Student: The target is the [NiFe]-hydrogenase assembly chaperone HybE from an unclassified Neptuniibacter.

Target sequence: MDLLQQLKASYQEVALSMAELEFYNPALQVDVVEGSVLEGSCLAVLITPWCMNLILTPDEKADYDRAQVGSKKIVSLPSGSYEFLYAGSEALGAYGSCSLFSPMLEFADQEAAVLTAEEVLKAVLDNENCGKTDLQLAKEAQKREQQVRAEQASAVNAKTKDGLSRRKFMTAAFSDGS

Starting minibinder: MNLYDEALEKAKKYLKDYEDIEEIDDNEDVLYQPSGSDTYLLIIKIDGKPYIFFFEDDELVEVYIRDLNN

The predicted pose of the binder on its target:
Amino acid sequence: MDLLQQLKASYQEVALSMAELEFYNPALQVDVVEGSVLEGSCLAVLITPWCMNLILTPDEKADYDRAQVGSKKIVSLPSGSYEFLYAGSEALGAYGSCSLFSPMLEFADQEAAVLTAEEVLKAVLDNENCGKTDLQLAKEAQKREQQVRAEQASAVNAKTKDGLSRRKFMTAAFSDGS
Amino acid sequence: MNLYDEALEKAKKYLKDYEDIEEIDDNEDVLYQPSGSDTYLLIIKIDGKPYIFFFEDDELVEVYIRDLNN
Repeated sequence: MDLLQQLKASYQEVALSMAELEFYNPALQVDVVEGSVLEGSCLAVLITPWCMNLILTPDEKADYDRAQVGSKKIVSLPSGSYEFLYAGSEALGAYGSCSLFSPMLEFADQEAAVLTAEEVLKAVLDNENCGKTDLQLAKEAQKREQQVRAEQASAVNAKTKDGLSRRKFMTAAFSDGS
Repeated sequence: MNLYDEALEKAKKYLKDYEDIEEIDDNEDVLYQPSGSDTYLLIIKIDGKPYIFFFEDDELVEVYIRDLNN
């Protein structure tokens, strides 16, 4: 619990620096939507104006090893296996982060983001979403065209953007363009 | 070299070239935060001032500094 509040506060500070950016959704604010996990860890969703991530924190602050930052780990949850990135800082300790949405421009307001986060937590923790039969395959075809939000919020949400390269922009703005 | 070391090296180069900051104290609060599937932030707080380095596909895309009125 303390770790989730510290994480939220850290991202709130980051948001102050990023508020004028093109991909920043001003209708949103930083929030942490808590879930629960039976194995002594806390599963939560971090909402920011630019991303929504599934967060897996230990009950006690974990040793942070910056050499492991960005490494990937497969975590088994009731609904299936999810790929988490090793993240953290000295102050927060180590935690896992799994991308759900980036960017967040499709969310109209904070309520929509919070409802999506709640649906993700339900979907991820529901073991009836794991090992579905042929009937489920038929429903998945129907879902693919209509319900990206609720059910795909379970971490497999599609990367939305892509194709947009920031490299050209960064070169023009960052370096002297030589 | 791992992802963190590469990102930190690029951030240090920016700090030297554009902010005249040649070294980062080992006690600086360096925070790595994924911000999407192919993006991440490296945040370095120097004398209480956060420098936010936004990376996409291992490329430094933008640098954000909290604007203070002058």

Tutor: Every structure here, and every gain or loss, is a computational estimate rather than a measurement.

Student: What do the binder swaps V30I, S37Y and P50Q do?

Tutor: Predicted binding is much stronger, making this mutant the template. Gln50 hydrogen-bonds to target Glu13, which proline's side chain cannot do. The backbone bond at binder position 37 moves from target Ser99 to Ser102, while Ile30 remains peripheral. The binder also resettles, so no single swap earns the credit.

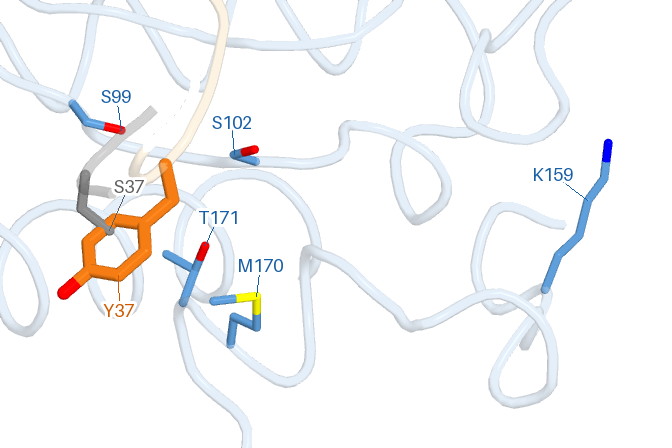
S37Y near target Ser99 and Ser102, with the old side chain gray, the new one orange and target residues blue. Each close-up shows one of several predicted models, with close polar atoms joined by dashes; some don't hold up in repeat predictions, and the text doesn't count them.

Student: What about D26H, Y32Q and T39V?

Tutor: The calculation strongly disfavors them and finds no reliable binding arrangement. Of the replaced residues, only Tyr32 has steady contacts, lying against target Val69 and Gly70 and pairing backbones with Gly88. Losing its ring is a plausible cause.

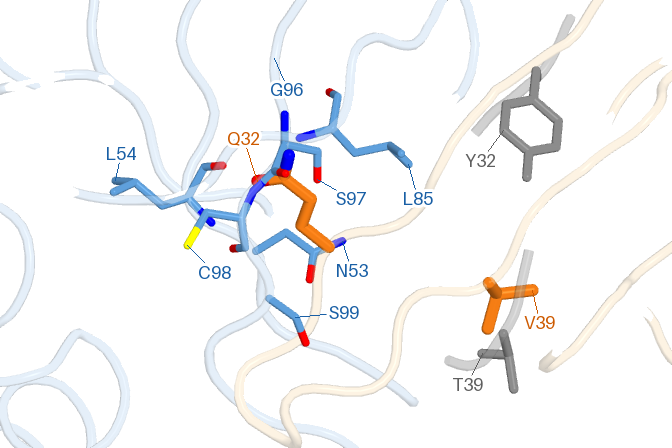
Y32Q and T39V overlaid on the template's pose, near target Asn53, Leu85 and Ser97.

Student: And N27D, P34E and S35A?

Tutor: Predicted affinity decreases sharply. Asp27 gains a salt bridge to target Arg66, but the binder sits differently. Glu34 meets target Cys51 instead of proline's partners Leu85 and Ser97, and Ala35 lacks the hydroxyl that bonded to target Trp50.

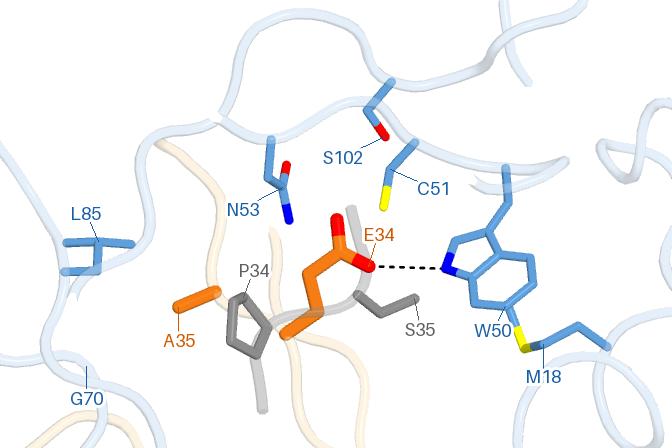
P34E and S35A near target Trp50, Cys51 and Leu85.

Student: How do L31V, Y37F and Q50M fare?

Tutor: They are expected to hurt. The shorter Val31 only grazes target Ser89, where leucine covered it and Gly88. Met50 touches target Glu13 without glutamine's hydrogen bond, and Phe37 trades a backbone bond to target Ser102 for contact with Ser99 and Leu100.

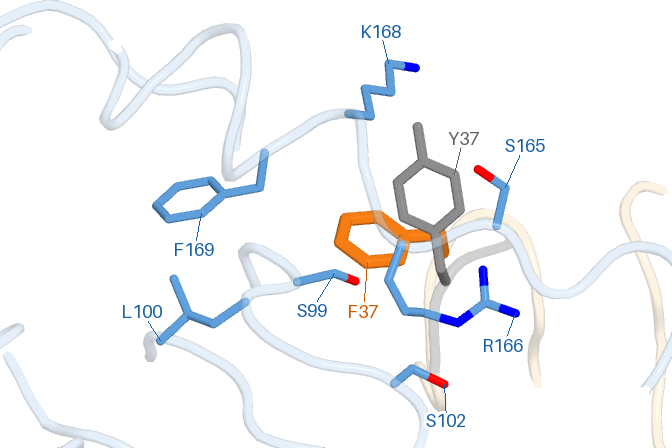
Y37F near target Ser99, Leu100 and Ser102.

Student: Suppose we make Y32F, Q33E and Y37G?

Tutor: The predicted effect is strongly negative. Glu33 hydrogen-bonds to target Asn53, Tyr95 and Ser97, but Phe32 loses the backbone pairing with target Gly88, and Gly37 the bond to Ser102. Glycine's flexibility may loosen that binder loop.

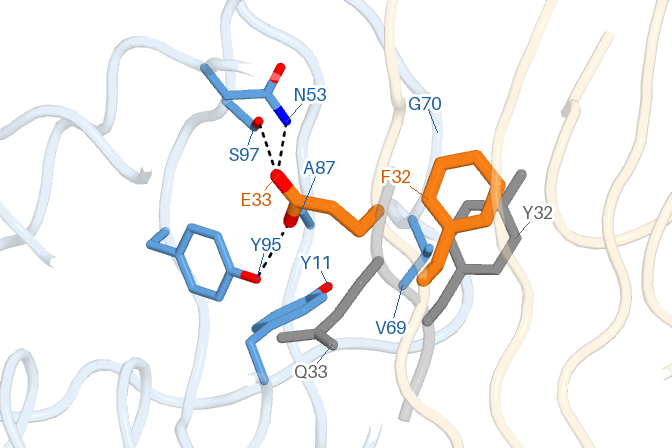
Q33E and Y32F near target Val69, Gly70, Tyr95 and Ser97.

Student: What happens with L31Q, Q33V and Y64L?

Tutor: Predicted binding is weaker. Gln31 gains a hydrogen bond to target Ser10, but nonpolar Val33 cannot keep glutamine's bonds to Ser10 and Tyr95. Leu64 loses the aromatic ring's contact with target Met18, though it reaches Arg166.

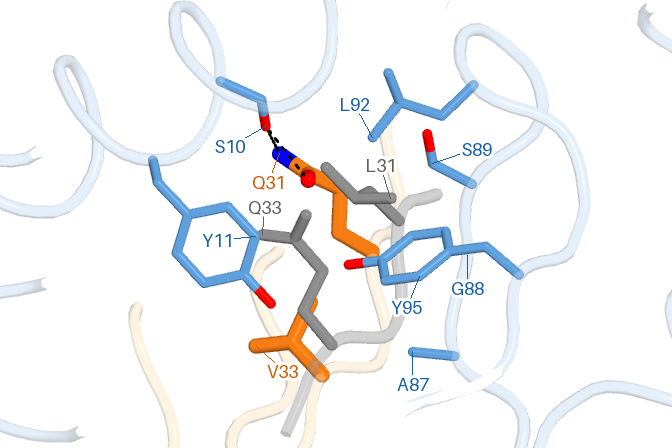
L31Q and Q33V near target Ser10, Tyr11 and Tyr95.

Student: And P34V, Y37D and E56K?

Tutor: These are expected to hurt badly. Val34 leaves target Leu85 and Ser97 for Trp50, and its backbone bond switches from Tyr11 to Asn53. Asp37 loses the bond to target Ser102 and finds no lasting partner. Binder position 56 makes no steady contact either way.

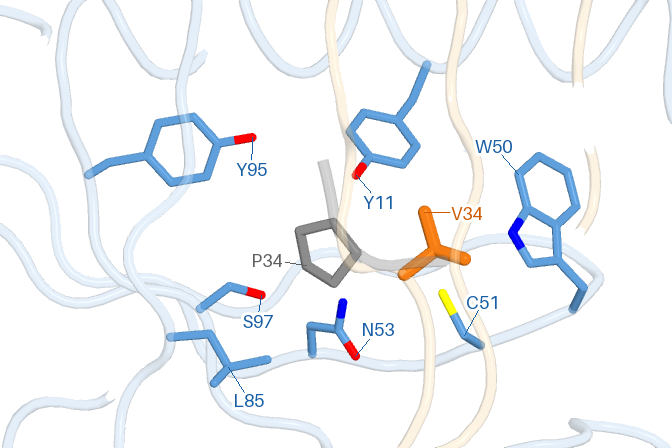
P34V near target Trp50, Asn53 and Leu85.

Student: What of I30M, I52P and R66N?

Tutor: Predicted affinity falls steeply. Met30 stays peripheral, and Asn66 loses arginine's contact with target Leu16. Position 52 moves from target Val14 to Ser17 and Met18, but proline lacks a backbone NH and may distort this binder strand.

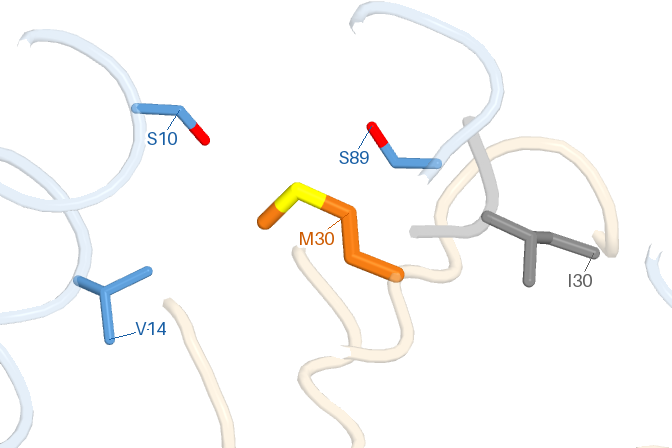
I30M near target Ser10, Val14 and Ser89.

Student: How about Y4W, Y32L and F54L?

Tutor: The calculation disfavors them. The larger Trp4, in the binder's helix, adds target Arg66 to its Val69 contact. However, Leu32 loses target Gly70, and Leu54 no longer reaches target Met18. Leucine may cover these surfaces less well than a ring.

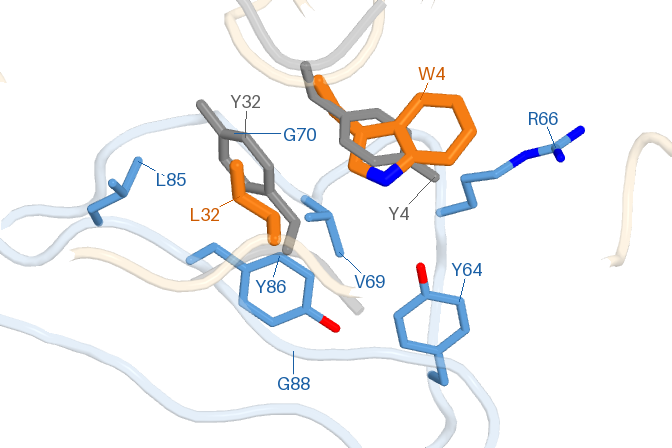
Y32L and Y4W near target Arg66, Val69 and Gly70.

Student: And N2Q, L8R and I52V?

Tutor: The predicted effect is negative. Gln2 loses asparagine's hydrogen bond to the backbone of target Val69, and Arg8 brings positive charge near target Arg66, probably a repulsion. Val52 touches target Met18 instead of Val14.

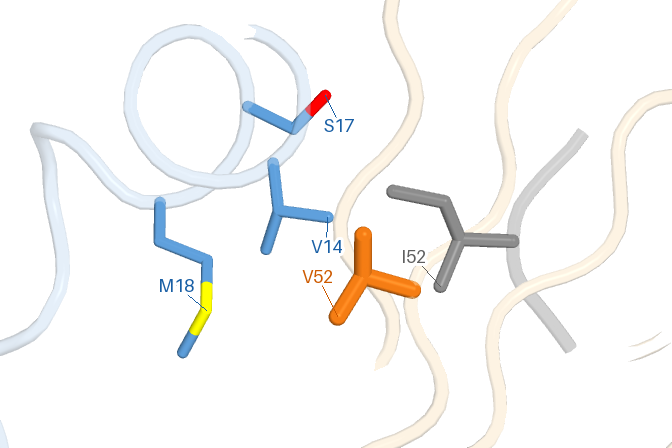
I52V near target Val14, Ser17 and Met18.

Student: What if L8R comes with S35N?

Tutor: Predicted binding is much weaker. Arg8 has no steady partner here, so repulsion is not an evident explanation. Asn35 loses serine's bond to target Trp50, and as the binder moves, its Tyr32 and Gln33 lose hydrogen bonds too.

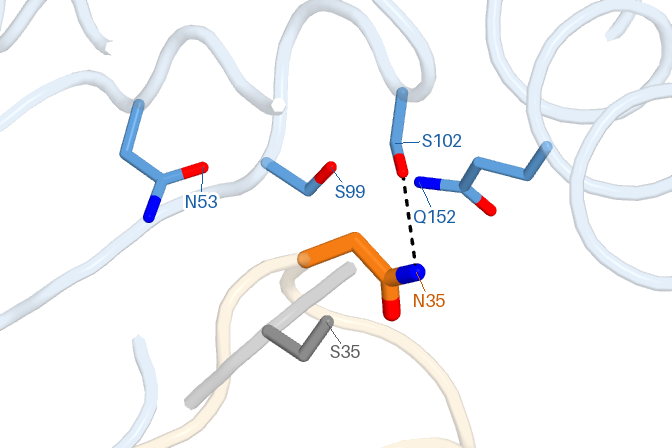
S35N near target Ser99 and Ser102, with the old binder overlaid on the new pose.

Student: What do L31H, Y32Q and S35Y give?

Tutor: A large decrease in predicted affinity, with no trustworthy placement of the binder. Two hydrophobic strand residues facing target Val69, Gly88 and Ser89 become polar, and a bulky ring replaces the serine bonded to Trp50. Any of these could contribute.

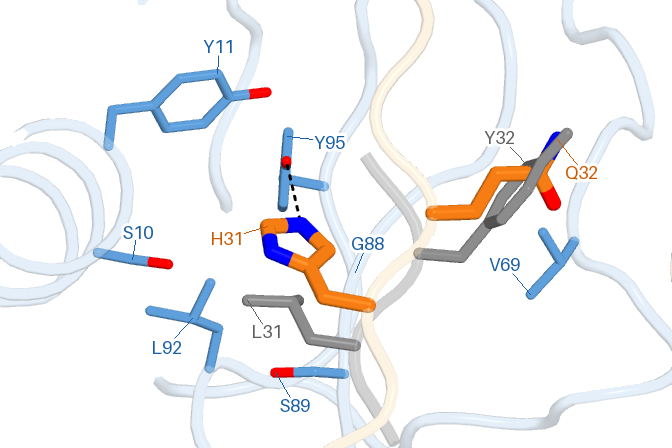
L31H and Y32Q near target Val69, Gly88 and Ser89.

Student: And D29E, Q33D and P34Q?

Tutor: Predicted affinity increases, and this mutant becomes the template. Asp33 hydrogen-bonds to target Tyr11, Tyr95 and Ser97, where glutamine bonded to Ser10 and Tyr95. Its short carboxylate seems suited to these hydroxyls, though the swap is not isolated. Gln34 leaves target Leu85 for Ser99 and bonds through its backbone to Asn53, while Glu29 only brushes the target.

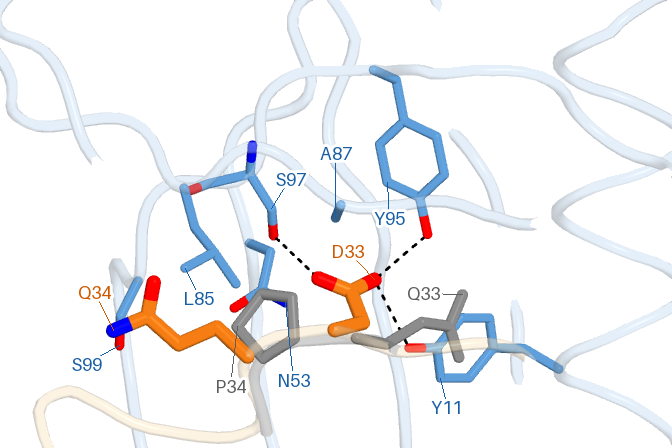
Q33D and P34Q near target Tyr11, Asn53, Tyr95 and Ser97, with the old binder overlaid on the new pose.

Student: How do Y4K, E29M and I65N turn out?

Tutor: They are strongly disfavored by the calculation, and the binder's position becomes uncertain. Lys4 replaces the ring resting against target Val69. Binder Ile65 has no steady target contact, so a polar asparagine there might act by unsettling the fold. Position 29 is only marginally involved.

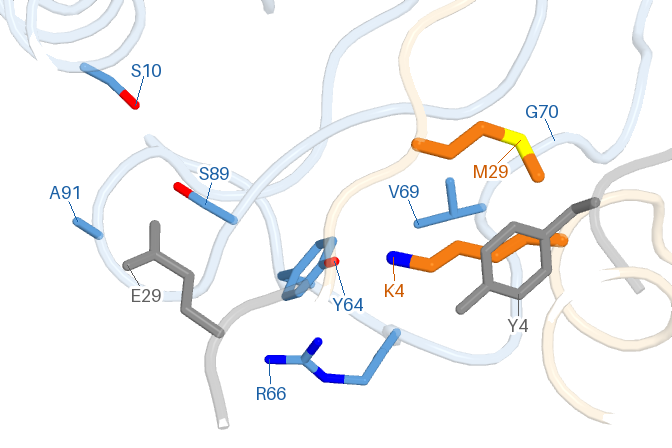
Y4K and E29M near target Arg66, Val69 and Ser89.

Student: What about Y32F with I52V?

Tutor: The pair is expected to help, giving a new template. Phe32 keeps tyrosine's contacts with target Val69, Gly70 and Leu85 and the Gly88 pairing, so the hydroxyl appears dispensable. Val52 gives up target Val14 and Ser17 but keeps Met18, while binder Leu31 gains target Leu92 and binder Phe54 gains Phe23. Both swaps appeared in disfavored mutants, so accompanying changes evidently matter.

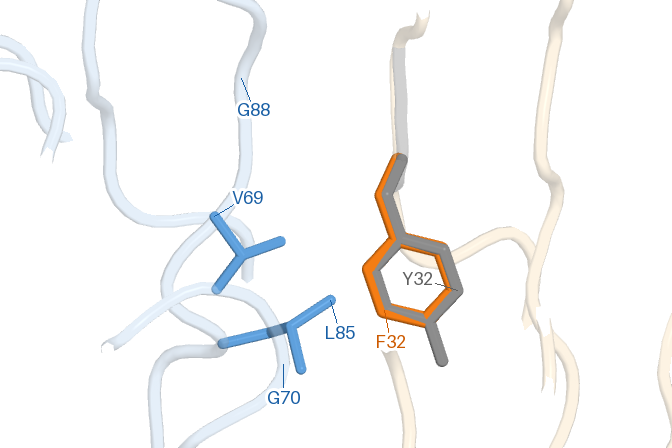
Y32F near target Val69, Gly70, Leu85 and Gly88.

Student: And F32M, T39Q and E59R?

Tutor: Predicted binding weakens, so the template stays. Met32 keeps target Val69 and Gly88 but loses Gly70 and Leu85, again suggesting that a flat ring fits better. Gln39 adds a hydrogen bond to target Ser102, and position 59 remains at the fringe.

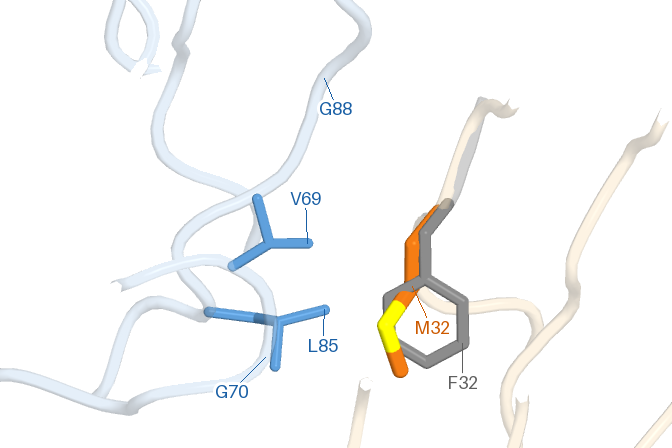
F32M near target Val69, Gly70 and Leu85.

Student: Which design is best overall?

Tutor: The one carrying D29E, V30I, Y32F, Q33D, P34Q, S37Y, P50Q and I52V. Its predicted binding is much stronger than the starting design's, with a confidently modelled interface.

Final sequence: MNLYDEALEKAKKYLKDYEDIEEIDDNEEILFDQSGYDTYLLIIKIDGKQYVFFFEDDELVEVYIRDLNN

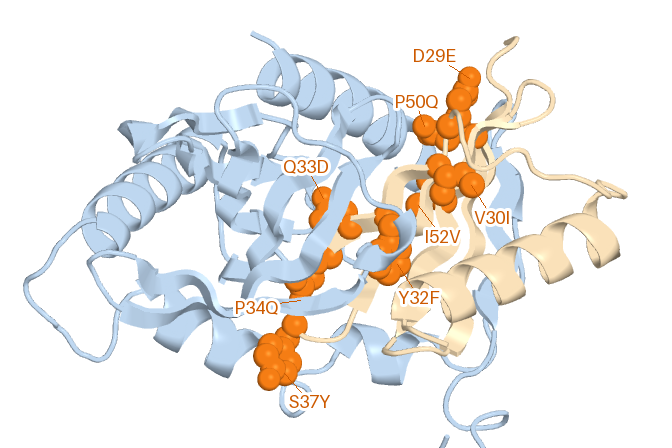
The final complex, with the target pale blue, the binder pale orange and side chains that differ from the start as orange spheres.

Student: So what does this target want from a binder?

Tutor: The predictions favor a binder strand pairing with target Gly88. It carries leucine at 31, an aromatic ring at 32 over target Val69, Gly70 and Leu85, and aspartate at 33 among the hydroxyls of target Tyr11, Tyr95 and Ser97. Binder Gln34, Ser35 and Tyr37 follow with backbone hydrogen bonds, while Asn2 and Tyr4 hold target Val69.

Binder Leu41, Ile43, Val52, Phe54 and Tyr64 provide hydrophobic cover for target Val14, Met18, Leu21 and Phe23. Beside them, binder Lys45 forms a salt bridge with target Glu13, and Gln50 bonds to Ser17.

The predictions argue against nonaromatic residues at binder position 32, polar ones at 31, replacing Ser35, proline at 52 and arginine at 8. Since swaps always come in groups, each preference is an inference.